Biochemist: The target is a porin from Paraburkholderia, possibly just one domain of it: MSPPFTGWGFSSPFVTSPTGAGTDQQRFFGVGANYDFGFVNVLASYTNVLFNYSDSSGLRLQNGELGVYKRFTPAWLVGVSYVYTAGDYSGGRSPHYNQVTLATDYLLSKRTDLFLTGIYQRASGPGAFAQIYTTTASSSHSQTLVQAGIRHRF

The starting minibinder is: GELDIELFFLDEDIRSGRPPTVLIQLLNSDDVEFAEYFVRRFSQYLPSPEARAAVERALEELRRR

Computed backbone of the complex, before any changes:
């Protein structure tokens, strides 16, 4: 059973440096765990991402995630997760991000489901604005994204 | 309960022109669906189509088990 937190078009703003430089080298390490308690699933992960940019600057991101999800009926899955992201740029900037996701998925049939996902992120630290969101740059430290839809497999 | 643990590693030096190195390892589990979830969740950080293709090949290797 997959957690309901899978990405819906999110792309990282960190692939390009603050000055517009692309990534020359990346190193990524991650560990994830999922435990089925029977009445609920709990997941946790840690990832460490290094970006070395073409302008000789770099970024290290550390992400910690904790999530819980439960299938309340054969048709209905609900989950909540929290992600903390700490960034360290080679120039001394250290932004950090707190993100909460609420997701639900309801099967209308074997081939059709409804989904709803809400994401809230708060960015903190010098020069940290909501530029890691997929849709719109924010002039504030927080952004909310809601996605909803229906999927049908023919 | 069941415990699924996955390790993921990627290293890419775009300057070198060498293919990316990708390792995906399941511990105490053969749940490929969780492995796919975990890896795809972090695909947002991948800088190149080559890195994404290397990850997809590694996932296909897991599916053949």
């Amino acid at each position: 059973m997959s957690p309901p937190f899978t990405g819906w078009g999110f792309s990282s703003p960190f692939v390009t440096s603050p000055t517009g430089a692309g990534t020359d080298q990346q190193r990524f390490f991650g560990v994830g765990a999922n435990y089925d308690f029977g009445f609920v699933n709990v997941l946790a992960s840690y990832t460490n991402v290094l970006f070395n940019y073409s302008d000789s600057s770099g970024l290290r991101l550390q992400n910690g995630e904790l999530g819980v999800y439960k299938r309340f009926t054969p048709a209905w899955l609900v989950g909540v997760s929290y992600v903390y992201t700490a960034g360290d740029y080679s120039g001394g900037r250290s932004p950090h991000y707190n993100q909460v996701t609420l997701a639900t998925d309801y099967l209308l049939s074997k081939r059709t489901d409804l989904f709803l996902t809400g994401i809230y992120q708060r960015a903190s630290g010098p020069g940290a604005f909501a530029q890691i969101y997929t849709t719109t740059a924010s002039s504030s430290h927080s952004q909310t994204l809601v996605q909803a839809g229906i999927r049908h497999r023919f | 309960g069941e415990l699924d643990i996955e390790l993921f590693f990627l290293d890419e030096d775009i300057r070198s022109g060498r293919p990316p190195t990708v390792l995906i390892q399941l511990l105490n589990s053969d749940d490929v669906e969780f492995a796919e979830y975990f890896v795809r969740r972090f695909s947002q950080y991948l800088p190149s189509p080559e890195a994404r293709a290397a990850v997809e090949r590694a996932l296909e290797e897991l599916r053949r088990r």

Structural biologist: All structures and binding effects here are model predictions, not experimental findings.

Biochemist: The first variant is E6L. Binder Glu6 sits in a strand, pairing its backbone with target Gly32. What happens?

Structural biologist: The replacement is predicted to impair binding severely, and no reliable bound arrangement emerges. Leucine has the same backbone groups, so the contacts don't explain the loss. The starting design remains the parent sequence.

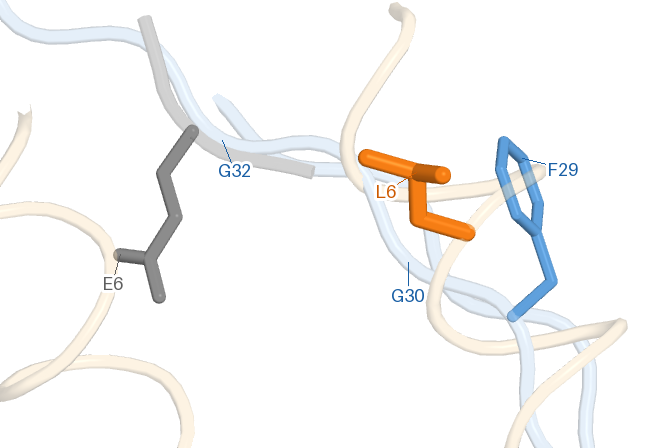
E6L laid onto the earlier pose near target Phe29, Gly30 and Gly32, with the old side chain gray, the new one orange and target residues blue. The close-ups each come from a single predicted structure, whose polar contacts are dashed; the text counts only contacts that most of the models share.

Biochemist: What about L10M+P47V? Binder Leu10 pairs with target Phe28, and Pro47, in a binder loop, rests against target Thr23 and Gln26.

Structural biologist: The predicted effect is positive, making this the parent sequence. Met10 keeps the pairing and adds side-chain contact with Phe28. Val47 also reaches target Val15 and forms a backbone hydrogen bond to Gln26, perhaps using the NH that proline lacks. Either replacement could be responsible.

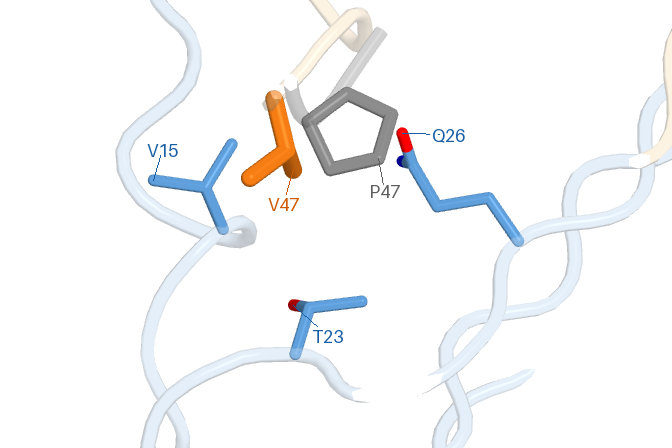
P47V with target Val15, Thr23 and Gln26.

Biochemist: In L7F+Y37F, the binder's strand residue Leu7 touches target Val31. Its helix residue Tyr37 lies against target Pro3, Phe5, Thr6 and Leu43 and hydrogen-bonds to Glu65.

Structural biologist: Predicted binding is essentially unchanged, so the parent sequence stays. Both phenylalanines keep the packing partners, while the bond to Glu65 goes. That hydroxyl seems dispensable, unless the two changes offset each other.

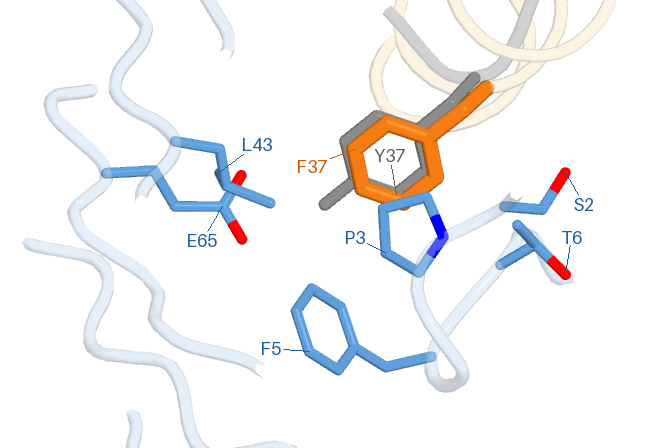
Y37F with target Pro3, Phe5, Thr6, Leu43 and Glu65.

Biochemist: And M10I+E12Q+R15Y? Binder Met10 and Glu12 pair with target Phe28 and Gln26, and loop residue Arg15 forms a salt bridge with target Asp24.

Structural biologist: This is predicted to destabilize the complex and is dropped. The strand pairing survives and Tyr15 still meets Asp24, but without a charge. The missing salt bridge is a plausible cause, though it isn't tested alone.

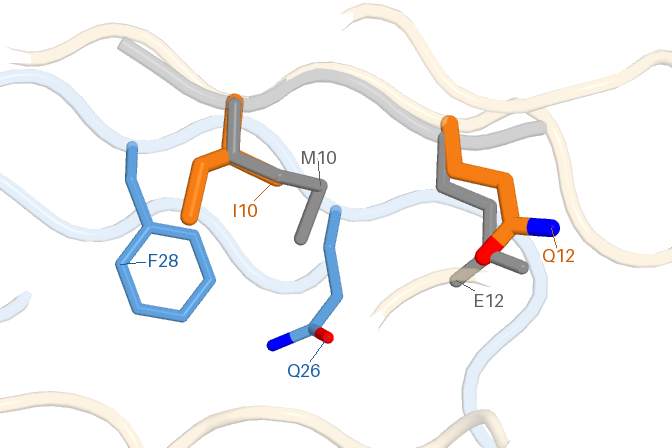
M10I and E12Q with target Gln26 and Phe28.

Biochemist: Take M10E+F42Y+Y45F. Binder Met10 lies on target Phe28. In the helix, Phe42 touches target Phe28, Phe29, Thr47 and Val49, while Tyr45 contacts a patch including target Val49 and Leu61 and hydrogen-bonds to Gln26 and Asn63.

Structural biologist: The predicted effect is neutral, and nothing is adopted. Glu10 keeps only the backbone pairing, and Tyr42 keeps Phe28 and Thr47. Phe45 loses both hydrogen bonds but still covers Val49 and Leu61, suggesting that the ring matters more than the hydroxyl there.

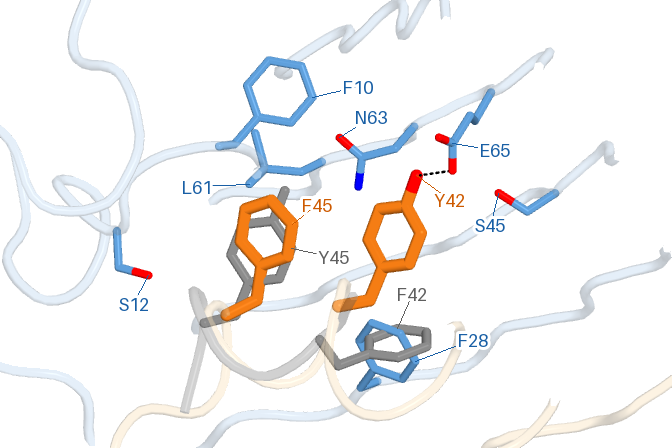
Y45F and F42Y with target Phe28, Ser45, Leu61, Asn63 and Glu65.

Biochemist: How does E2K+D4N+F42Y fare? Binder Glu2 and Asp4 make backbone bonds with target Asp36 and Asn34, and Phe42 has the same contacts around target Phe28.

Structural biologist: It is predicted to improve binding and becomes the parent sequence. Lys2 only grazes the target, Asn4 adds a hydrogen bond and packing with Asn34, and Tyr42 hydrogen-bonds to target Ser45 and Glu65. Those polar contacts may help, as may removing two acids near Asp36. F42Y also appeared in the preceding neutral variant, so it can't simply take the credit.

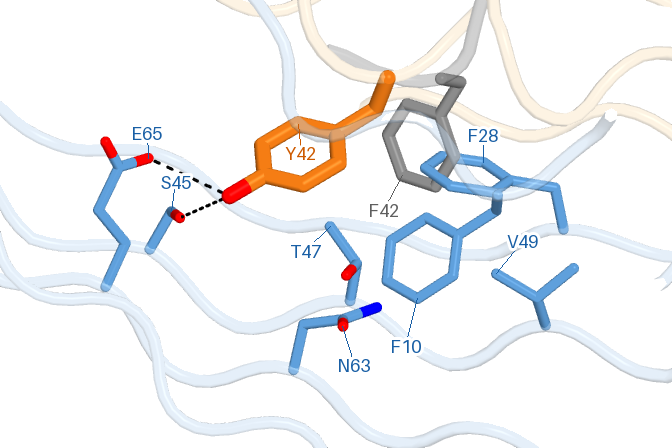
F42Y with target Phe28, Ser45, Thr47 and Glu65.

Biochemist: Next comes F9Y+E12A+Y37S. Binder Phe9 leans on target Arg27, Glu12 pairs with target Gln26, and Tyr37 covers target Pro3, Phe5 and Leu43 while bonding to Glu65.

Structural biologist: The predicted effect is strongly negative, so the parent sequence stands. Tyr9 and Ala12 preserve their contacts, but Ser37 just brushes target Ser2 and Pro3. Uncovering that hydrophobic patch is the likeliest cause among the three.

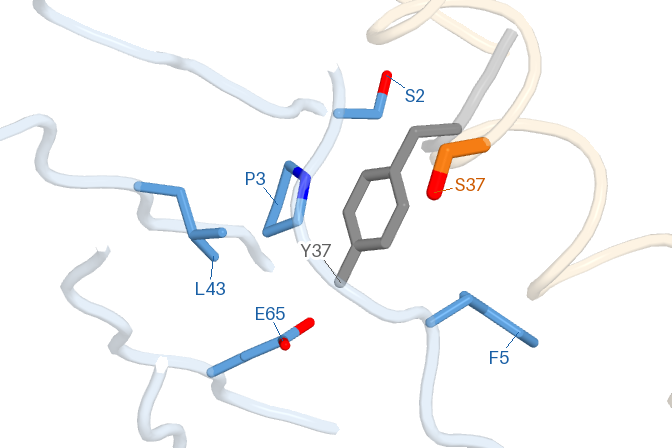
Y37S with target Ser2, Pro3, Phe5, Leu43 and Glu65.

Biochemist: What does Y37W do alone, starting from those same tyrosine contacts?

Structural biologist: It is predicted to stabilize the complex and is carried forward. Trp37 still covers target Pro3, Phe5 and Leu43, and trades the Glu65 bond for one to the backbone of Phe5. The larger ring probably suits this nonpolar patch while supplying a donor of its own.

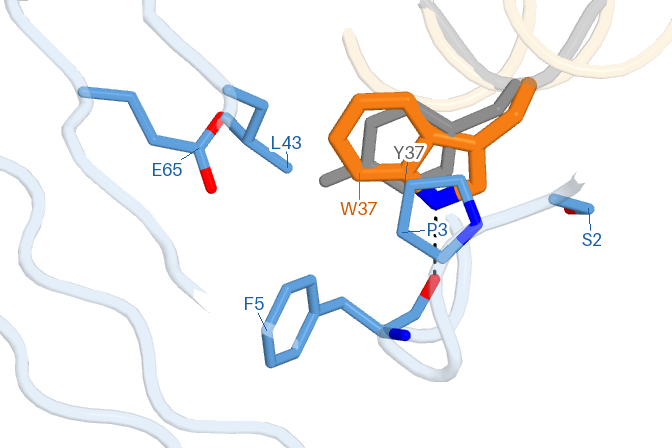
Y37W with target Pro3, Phe5, Leu43 and Glu65.

Biochemist: L3R+V47A changes two binder loops. Leu3 touches target Tyr35, and Val47 now contacts target Val15, Thr23, Gln26 and Phe51.

Structural biologist: The pair is predicted to impair binding and is set aside. Arg3 still reaches Tyr35. Ala47 retains the backbone bond to Gln26 but no longer packs against it or Phe51. Alanine may be too small, although the new charge at position 3 could contribute.

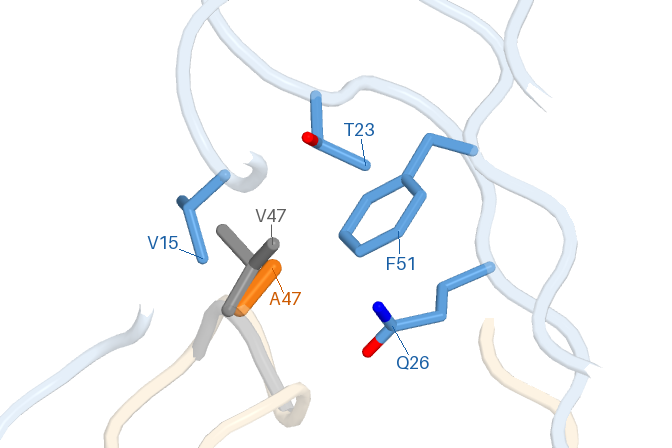
V47A with target Val15, Thr23, Gln26 and Phe51.

Biochemist: Consider G1F+E6Q+F38L. Binder Gly1 bonds through its backbone to target Tyr35, and Glu6 pairs with target Gly32. The helix's Phe38 lies over target Gly30, Val31, Gly32, Ser45 and Thr47.

Structural biologist: Here the predicted effect is negative, and the variant isn't kept. Phe1 finds no lasting partner, Gln6 preserves the pairing, and Leu38 touches only Gly32. Glycines leave room on a sheet's surface that a flat ring can fill, so leucine's poorer coverage may explain part of the loss.

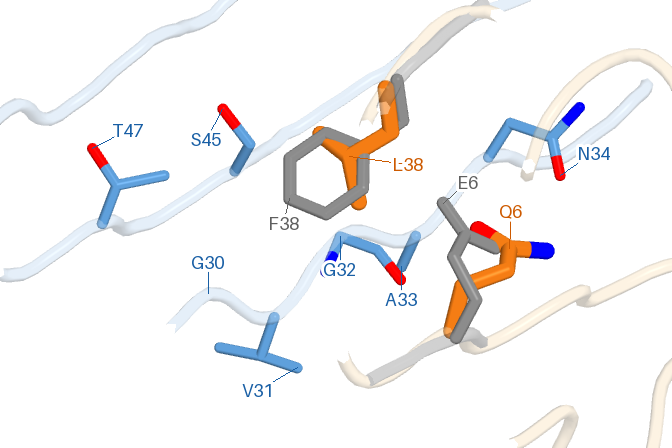
F38L and E6Q with target Gly30, Val31, Gly32, Ser45 and Thr47.

Biochemist: What about Y42E? Binder Tyr42 currently touches target Phe28, Thr47 and Asn63 and hydrogen-bonds to Glu65.

Structural biologist: Glutamate is predicted to destabilize the complex, so tyrosine stays. Glu42 touches and hydrogen-bonds to Thr47 but loses the other partners. An acid is probably a poor neighbour for Glu65.

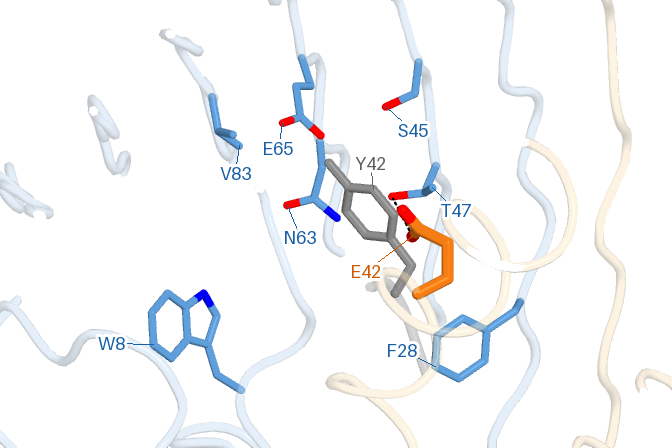
Y42E with target Phe28, Thr47, Asn63 and Glu65.

Biochemist: And Y42K, replacing that same tyrosine?

Structural biologist: Predicted binding holds about level, and the parent sequence is retained. Lys42 lies along target Phe28 and Thr47, hydrogen-bonds to Ser45 and forms a salt bridge with Glu65. Its long chain and positive charge apparently make up for the ring.

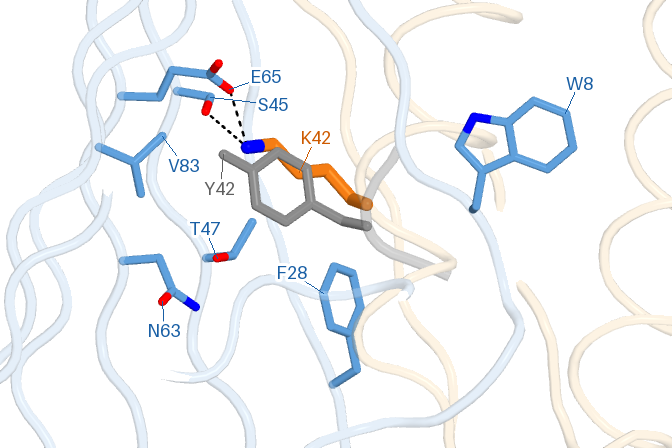
Y42K with target Phe28, Ser45, Thr47 and Glu65.

Biochemist: R41M alters the adjacent helix position. Binder Arg41 bonds to the backbone of target Thr6 and forms a salt bridge with target Glu65.

Structural biologist: No appreciable change in binding is predicted, and Arg41 stays. Met41 simply rests on Thr6. The salt bridge may add little overall, perhaps because charged groups must shed water to pair.

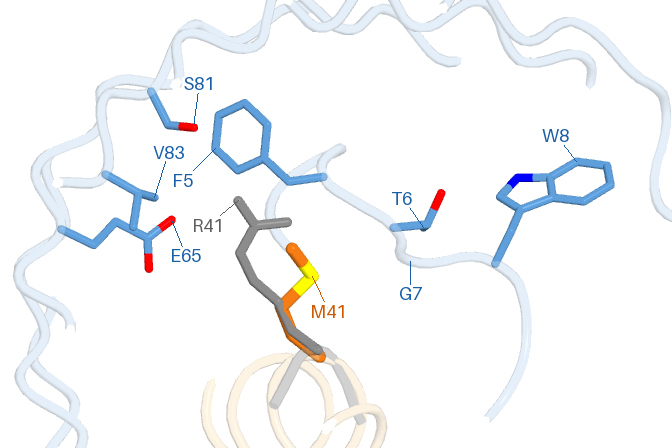
R41M with target Phe5, Thr6 and Glu65.

Biochemist: How about F38Y+R40W+R52Y? Binder Phe38 covers the patch around target Gly30 and Gly32, Arg40 has no persistent partner, and Arg52, in the second helix, skims target Phe10.

Structural biologist: The combination is predicted to impair binding and is discarded. Trp40 and Tyr52 hardly engage the target. Tyr38 keeps most of the packing and hydrogen-bonds to target Thr47 and the backbones of Val31 and Tyr46. Burying its hydroxyl may cost more than those bonds return, or losing two arginines may matter; the contacts don't settle it.

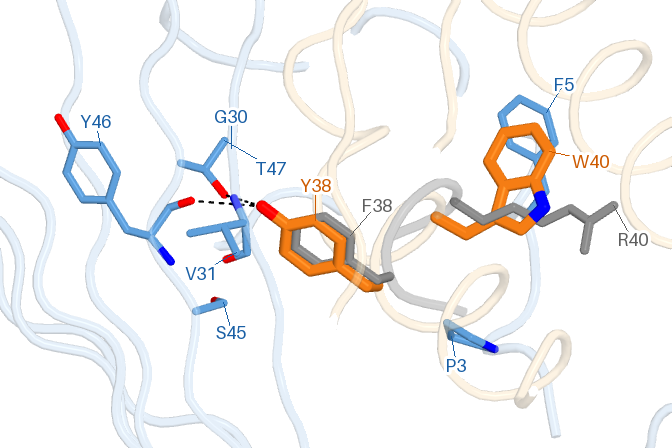
F38Y and R40W with target Pro3, Gly30, Val31, Tyr46 and Thr47.

Biochemist: In F34S+Y45Q+L46Q, binder Phe34 touches target Pro3, Ala33, Asn34 and Leu43. Binder Tyr45 contacts target Trp8, Phe14, Val49, Leu61 and Asn63, while Leu46 only skirts target Gln26 and Phe28.

Structural biologist: This is predicted to destabilize the complex greatly and goes no further. Ser34 just hydrogen-bonds to Asn34, Gln45 touches only target Ser11, and Gln46 gains a backbone bond to Gln26. Such polar contacts probably can't replace two well-packed rings.

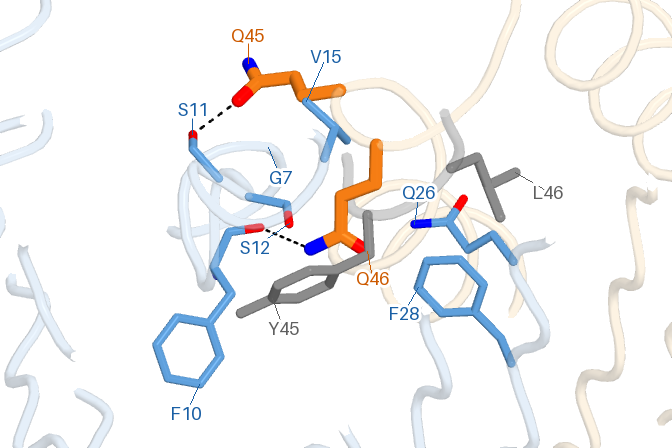
Y45Q and L46Q, with the old binder laid onto the new pose, near target Ser11, Gln26 and Phe28.

Biochemist: What of F8V+E12L+Y45L? Binder Phe8 lies on target Phe28 and pairs with Gly30, Glu12 pairs with target Gln26, and Tyr45 fills the patch just described.

Structural biologist: A large negative effect is predicted, so the parent sequence is unchanged. Val8 and Leu12 keep their strand partners, but Leu45 packs only against target Trp8. Since the Phe45 variant held level, position 45 seems to need a ring, though shrinking Phe8 may also hurt.

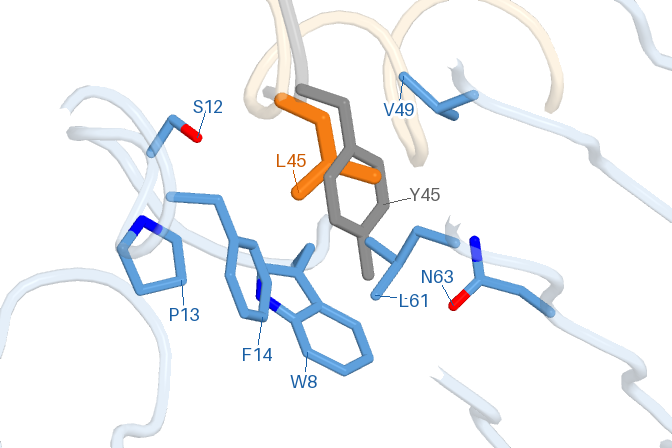
Y45L with target Trp8, Phe14, Val49, Leu61 and Asn63.

Biochemist: And F8L+Y42E? Binder Phe8 and Tyr42 both touch target Phe28, and Tyr42 bonds to target Glu65.

Structural biologist: The predicted effect is negative, and neither is adopted. Leu8 keeps its partners. Glu42 reaches Phe28 this time but sits close to the like charge of Glu65, supporting repulsion as the reason. Y42E was already unfavorable alone, so this says little about Leu8.

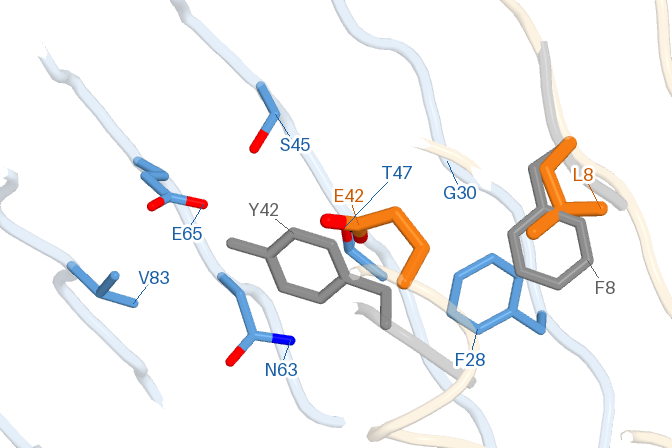
Y42E and F8L with target Phe28, Gly30, Thr47 and Glu65.

Biochemist: Which design comes out best overall?

Structural biologist: The one carrying E2K+D4N+L10M+Y37W+F42Y+P47V. It is predicted to bind far better than the start, with a confidently modelled interface: GKLNIELFFMDEDIRSGRPPTVLIQLLNSDDVEFAEWFVRRYSQYLVSPEARAAVERALEELRRR

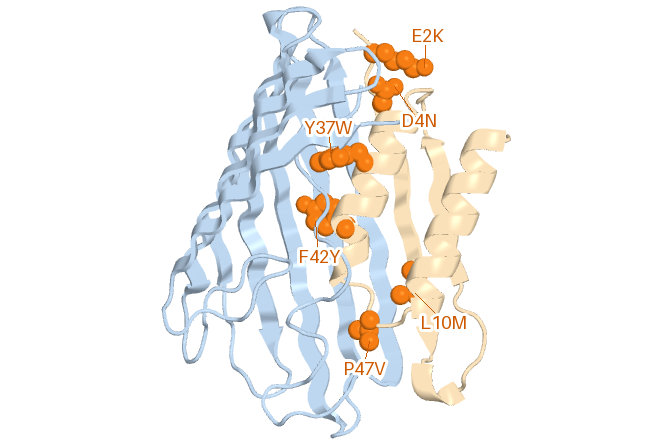
The whole final complex, with the target pale blue, the binder pale orange and side chains that differ from the start as orange spheres.

Biochemist: So what does this target want from a binder?

Structural biologist: The predictions favor a strand whose positions 4, 6, 8, 10 and 12 pair with the target's strand from Asn34 to Gln26, with a helix laying aromatic side chains on the adjoining surface. Binder position 37 has the clearest preference: tryptophan over target Pro3, Phe5 and Leu43. Position 42 does well with tyrosine or lysine near target Glu65, while position 41 accepts methionine as well as arginine.

Evidence from combined replacements is less certain. It favors phenylalanine at binder positions 34 and 38, tyrosine or phenylalanine at 45, valine at 47, and arginine at 15 beside target Asp24. The predictions argue against leucine at 6, glutamate at 42, and swapping the rings at 34, 37, 38 and 45 for smaller side chains. Extra hydrogen bonds alone are no guarantee of better predicted binding.